# Changing a minibinder against a MORN repeat protein

The target was a MORN repeat variant from Bacteroidota, possibly one domain of a larger protein. Its binding site was a tyrosine-rich surface of strands, bordered by loops carrying glycines, aromatic rings and acidic side chains.

Target sequence: MLRVEYNDPDMKLRNRPTNWGGGVYLYKGQPFTGVETYHDPNTNILVAEYEYMDGIFDGRQATYWPNGKLKEEYFQKYDYHIGSFKRWDEKGNLISHQENDEFGNWIKTIL

Starting minibinder, 73 residues: SLEEIKKELKKAKNKLFEEHEEALKKAAGKSKLYVHLEYHEKQREIINKYYQRYLKEEKKEIANGGKPTNLFN

All structures and binding effects described here were computed, and none was measured in a laboratory. The binder met the site with two helices and a C-terminal loop. Each trial was made from the running best, initially the starting design, and compared with it.

## Trial 1: K10R + N14S + L37W

In the first helix, K10 hydrogen-bonded to the target's T18 backbone and touched its N19 and W20, while N14 bonded to its G22 backbone. L37, in the second helix, rested on target Y38. The variant was predicted to bind far worse and was dropped. It could not be placed reliably on the target, so no contacts showed which change was responsible.

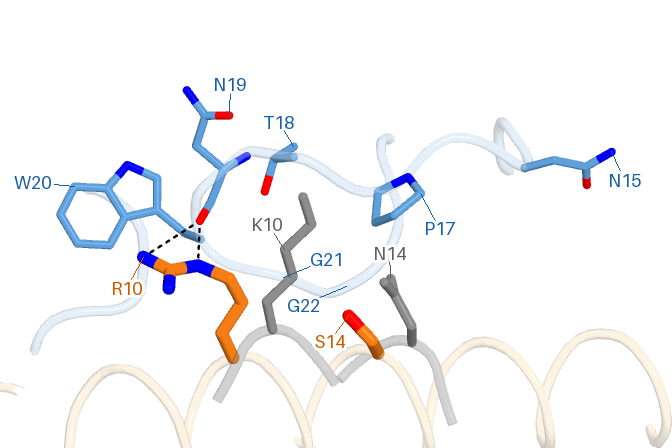
K10R and N14S near target T18, N19, W20 and G22, with old side chains gray, new ones orange and target residues blue. In every panel, a dashed line is a polar contact in that particular model; the text goes by what most predictions agree on, which may be fewer bonds.

## Trial 2: Y51H

Y51, in the second helix, lay against target Y80 and G104 and hydrogen-bonded to the target's F103 backbone. With histidine, the design was expected to be a stronger binder and became the running best. H51 lost that bond but kept the packing. Binder Q52 gained a bond to the target's G104 backbone, and binder L55 and L71 reached target N105 and Y80, respectively. The smaller ring may have let this end settle closer.

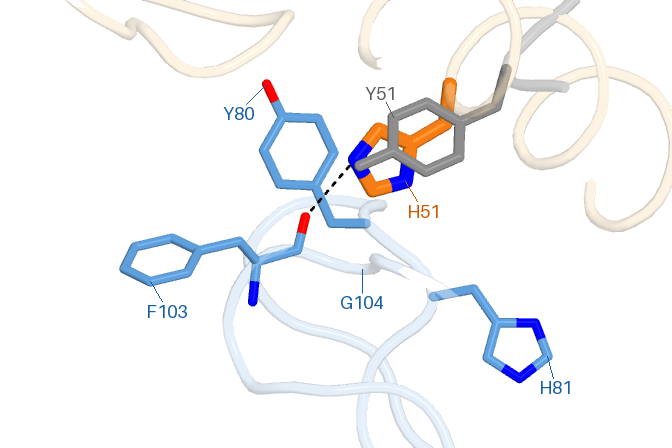
Y51H beside target Y80, H81, F103 and G104.

## Trial 3: K13T + Q43E

K13, in the first helix, touched target W20 and G21, bonded to the W20 backbone and formed a salt bridge with target D79. Q43, in the second, touched target F57. The pair was superior by the score and was carried forward.

T13 kept the backbone bond, and E43 bonded to the target's G23 backbone, though binder N14 lost its bond. Glycines leave backbone groups accessible, which may have suited glutamate enough to offset its unfavorable closeness to target D79. Neither change was tested alone.

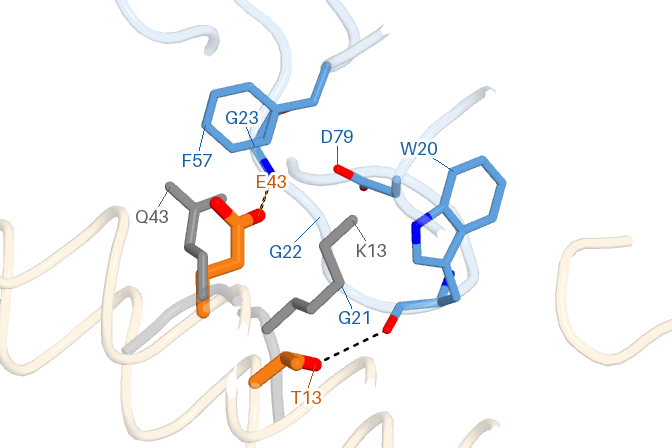
K13T and Q43E with target W20 through G23, F57 and D79.

## Trial 4: L37Y + F72Q

L37 now sat against target Y38 and Y50, and F72, in the terminal loop, against target W20 and Y80. By the model, the variant was far less likely to bind, and it was discarded. Y37 shifted to target V47, A48 and T63, while Q72 only grazed target W20 and Y78. Losing packing against either aromatic patch could have been costly.

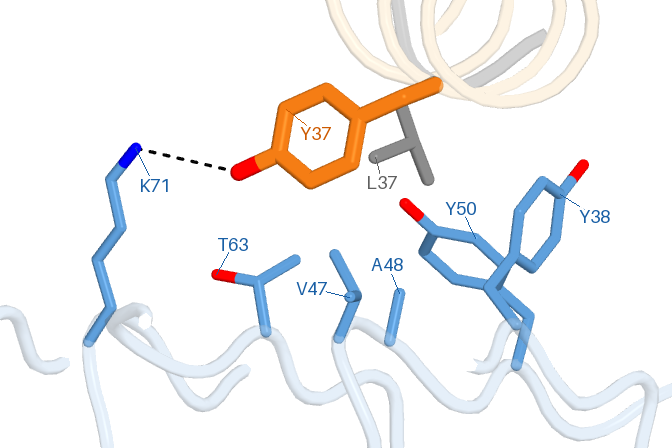
L37Y among target Y38, V47, A48, Y50 and T63.

## Trial 5: L37F

This time only L37, the neighbor of target Y38 and Y50, was replaced. Predicted binding was far worse, so leucine stayed. F37 kept target Y38 but exchanged Y50 for V47 and A48. This spot probably accommodated a branched side chain better than a ring, consistent with the tryptophan and tyrosine variants.

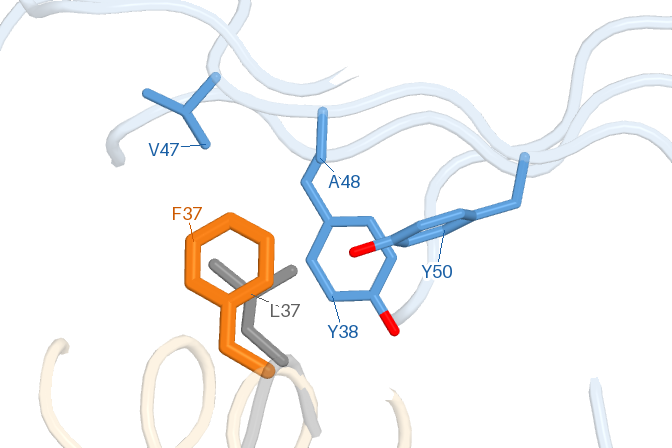
L37F with target Y38, V47, A48 and Y50.

## Trial 6: N48H + F72Y

N48, in the second helix, only brushed target H81 and N100, while F72 lay on target W20 and Y80. The result was inferior by the score and was not kept. Yet H48 packed against target H81, and Y72 kept both aromatic partners while adding hydrogen bonds to target N19 and Y78. The contacts did not explain the decline.

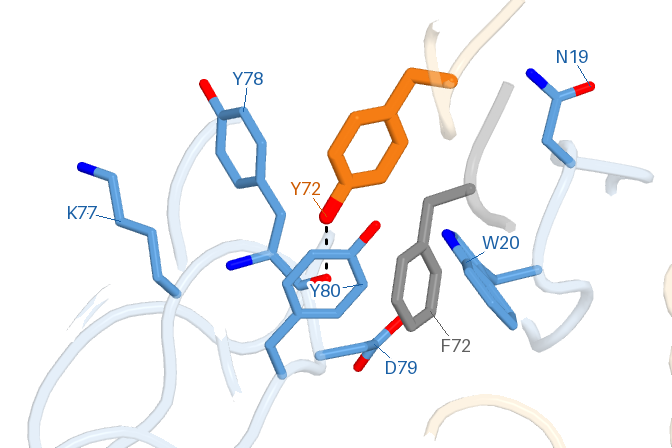
F72Y near target N19, W20, Y78 and Y80.

## Trial 7: F17I + K32Y + R44A

F17, in the first helix, covered target L13, N15 and P17. In the second, K32 skimmed target Y6, and R44 formed a salt bridge with target E72 while lying against its Y74 and F85. Expected to be a much weaker binder, this design was rejected. Y32 gained packing on target Y6, but I17 and A44 made only faint contacts. Losing arginine's charge and reach was a plausible cause, though not an isolated one.

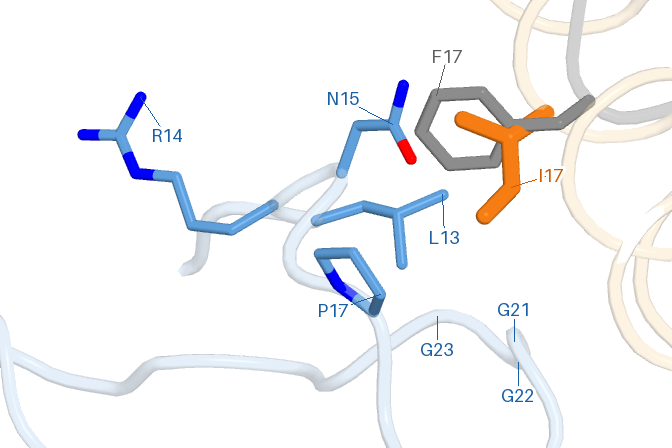
F17I near target L13, N15, P17 and G21 through G23.

## Trial 8: Q52R + F72M

Q52, in the second helix, hydrogen-bonded to the backbone of target G104 and W106, and F72 contacted target W20 and Y80. The pair was predicted to bind worse and was set aside. M72 kept both partners, whereas R52 leaned on target W106 without either bond. Glutamine's amide can both donate and accept hydrogen bonds, which may have matched this loop better.

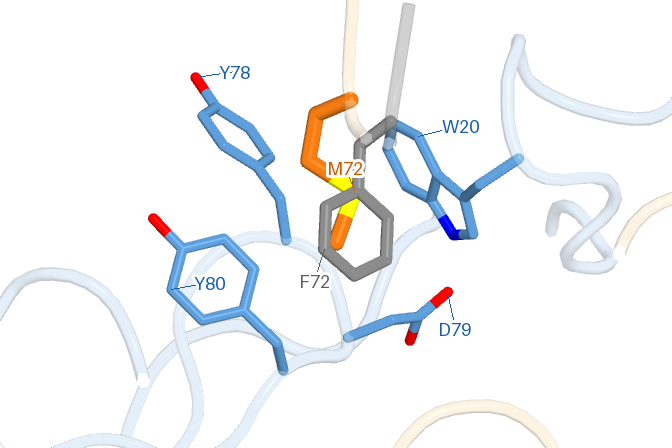
F72M beside target W20, Y78, D79 and Y80.

## Trial 9: F17G + L33I

F17 touched target L13, N15 and P17, and L33, early in the second helix, touched target Y6. The variant was about as likely to bind, by the model, and the running best stood. G17 had no lasting contact, while I33 added target Y38. Either the F17 ring contributed little or isoleucine made up for its removal.

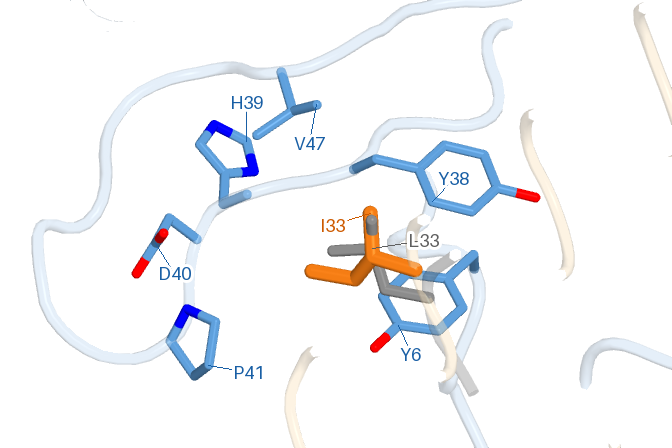
L33I with target Y6, Y38, P41 and V47.

## Trial 10: K32H + Q52M

K32 had marginal contact with target Y6, while Q52 held the backbone of target G104 and W106. This combination was far inferior by the score and was dropped. H32 remained peripheral, M52 scarcely reached target W106, and binder E43 lost its bond to target G23. As with arginine at 52, the missing backbone bonds were a likely cost.

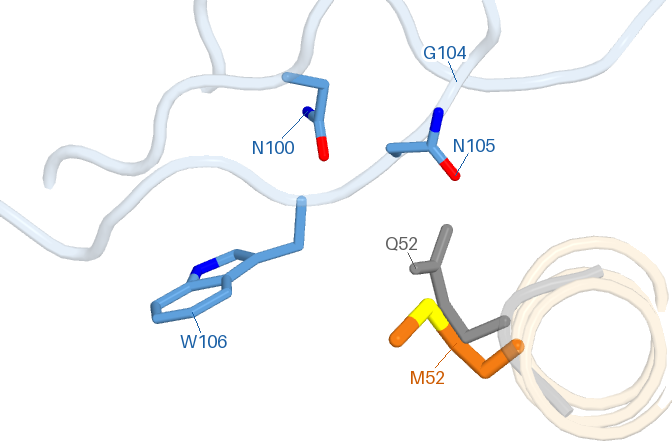
Q52M near target N100, G104, N105 and W106.

## Trial 11: R44H

R44 paired with target E72 and stretched across target Y74 and F85. Histidine was expected to make a weaker binder, so arginine remained. H44 retained only target Y74. Shorter and mostly uncharged, it apparently could replace neither the salt bridge nor the full packing.

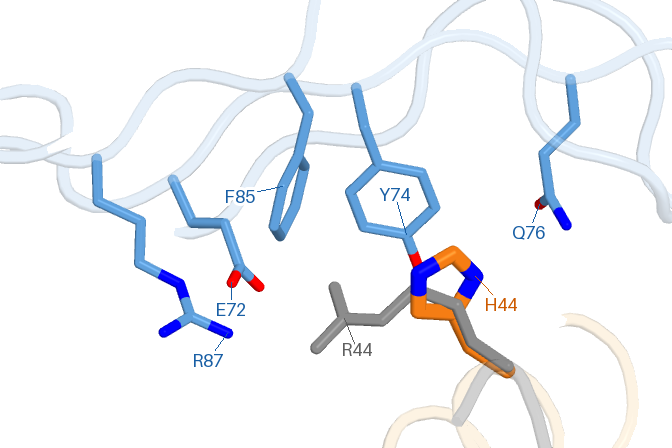
R44H among target E72, Y74 and F85.

## Trial 12: K10M + K30L + Q52K

K10 bonded to the target's T18 backbone, and Q52 to its G104 and W106 backbone. K30, in the second helix, formed a salt bridge with target D40 and touched its P41. By the model, binding became less likely, and the changes were discarded. M10 lay on target W20, L30 kept only target P41, and K52 had no stable partner. All three gave up polar interactions, so any could have contributed.

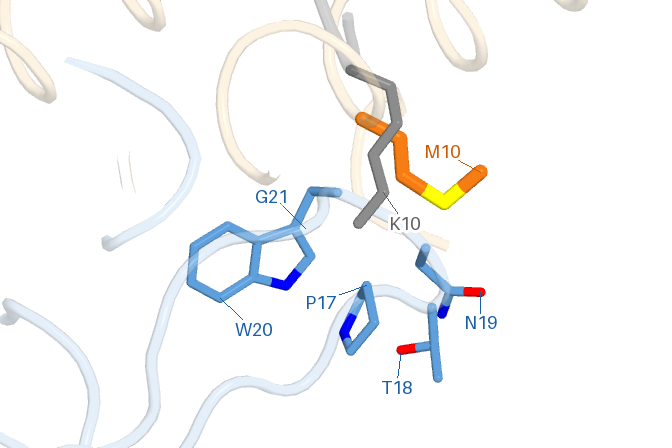
K10M beside target T18, N19 and W20.

## Trial 13: L55V

L55, in the second helix, rested against target G104 and N105. The valine variant was predicted to bind worse and was not retained. V55 hardly reached target N105, and binder E43 and Q52 lost their bonds to target G23 and G104, respectively. Leucine's extra length probably helped seat the helix.

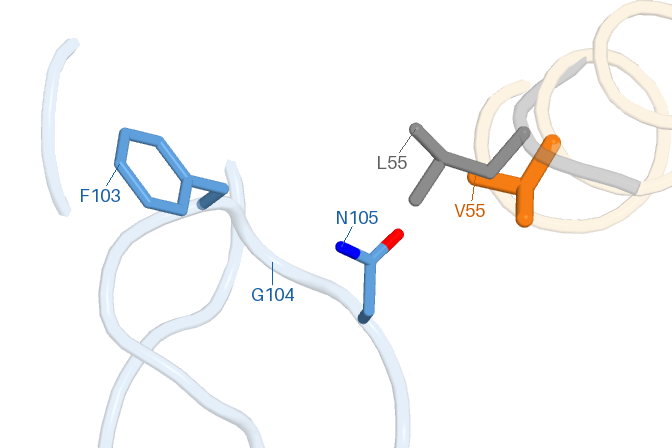
L55V with target F103, G104 and N105.

## Trial 14: N64K + L71M + N73S

N64, late in the second helix, and N73, in the terminal loop, had no persistent target contact, while L71 grazed target W20. The design was more likely to bind, by the model, and became the running best. K64 still lacked a partner, and M71 and S73 touched the target only lightly. Binder F72 gained packing on target D79, but the contacts offered little further explanation.

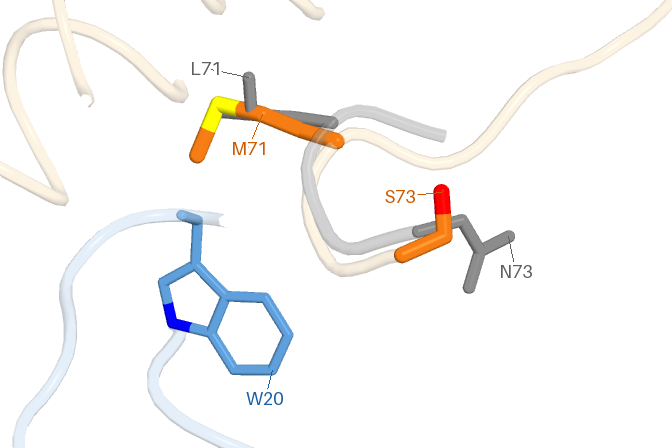
N73S and L71M near target W20.

## Trial 15: L33F + M71F

L33 lay against target Y6, and M71 brushed target W20. The pair proved inferior by the score and was dropped. F33 spread over target Y6, Y38 through P41, and V47, while F71 had no stable contact. Binder K30 lost its salt bridge with target D40, and binder F72 lost target D79. The ring at 33 may have displaced that bridge, though its effect was not isolated.

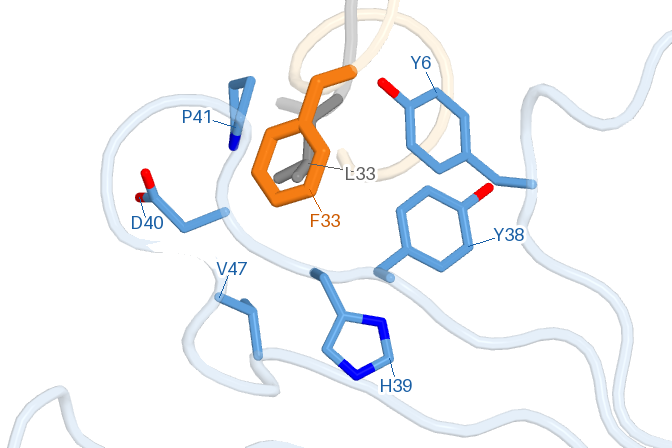
L33F among target Y6, Y38 through P41, and V47.

## Trial 16: K10R + L33M

K10 bonded to the target's T18 backbone and touched its N19, while L33 contacted target Y6. Predicted binding was essentially unchanged, so the running best stayed. R10 moved its bond to the target's N19 backbone, and M33 added target Y38, P41 and V47. Both positions seemed to tolerate similar side chains, making K10R a less likely cause of the first trial's result.

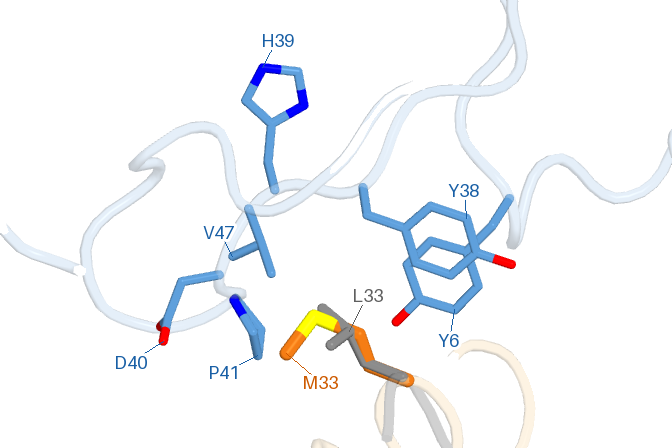
L33M with target Y6, Y38, P41 and V47.

## The final design and what this target wants

The overall best came from trial 14 and carried K13T + Q43E + Y51H + N64K + L71M + N73S. It was predicted to bind far better than the start, with a confidently modelled interface.

Final sequence: SLEEIKKELKKATNKLFEEHEEALKKAAGKSKLYVHLEYHEKEREIINKYHQRYLKEEKKEIAKGGKPTNMFS

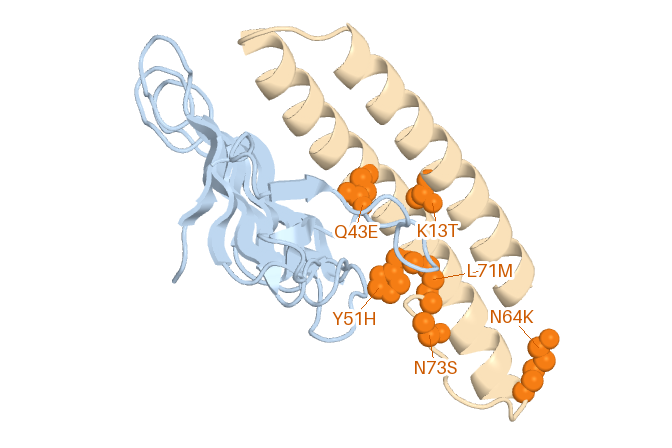
The final complex, with the target pale blue, the binder pale orange and side chains that differ from the start as orange spheres.

Over the target's strands, the predictions favored leucine at binder position 37, against target Y38 and Y50, and arginine at 44, reaching target E72, Y74 and F85. Binder H40 sat among aromatic rings and hydrogen-bonded to target E36 and Y38, although it was never varied.

At the loops, they favored polar side chains that met target backbone: binder T13 and E43, introduced together, along target W20 through G23, and binder Q52 at target G104 and W106. Nearby, histidine was preferred over tyrosine at binder position 51, and leucine over valine at 55. Binder F72 covered target W20 and Y80, and every design replacing it fared worse, though always alongside another change.

The predictions argued against aromatic rings at binder position 37, shortening R44 and giving up the Q52 amide. Binder positions 10, 17 and 33 tolerated some changes, but extra contacts alone did not reliably improve predicted binding.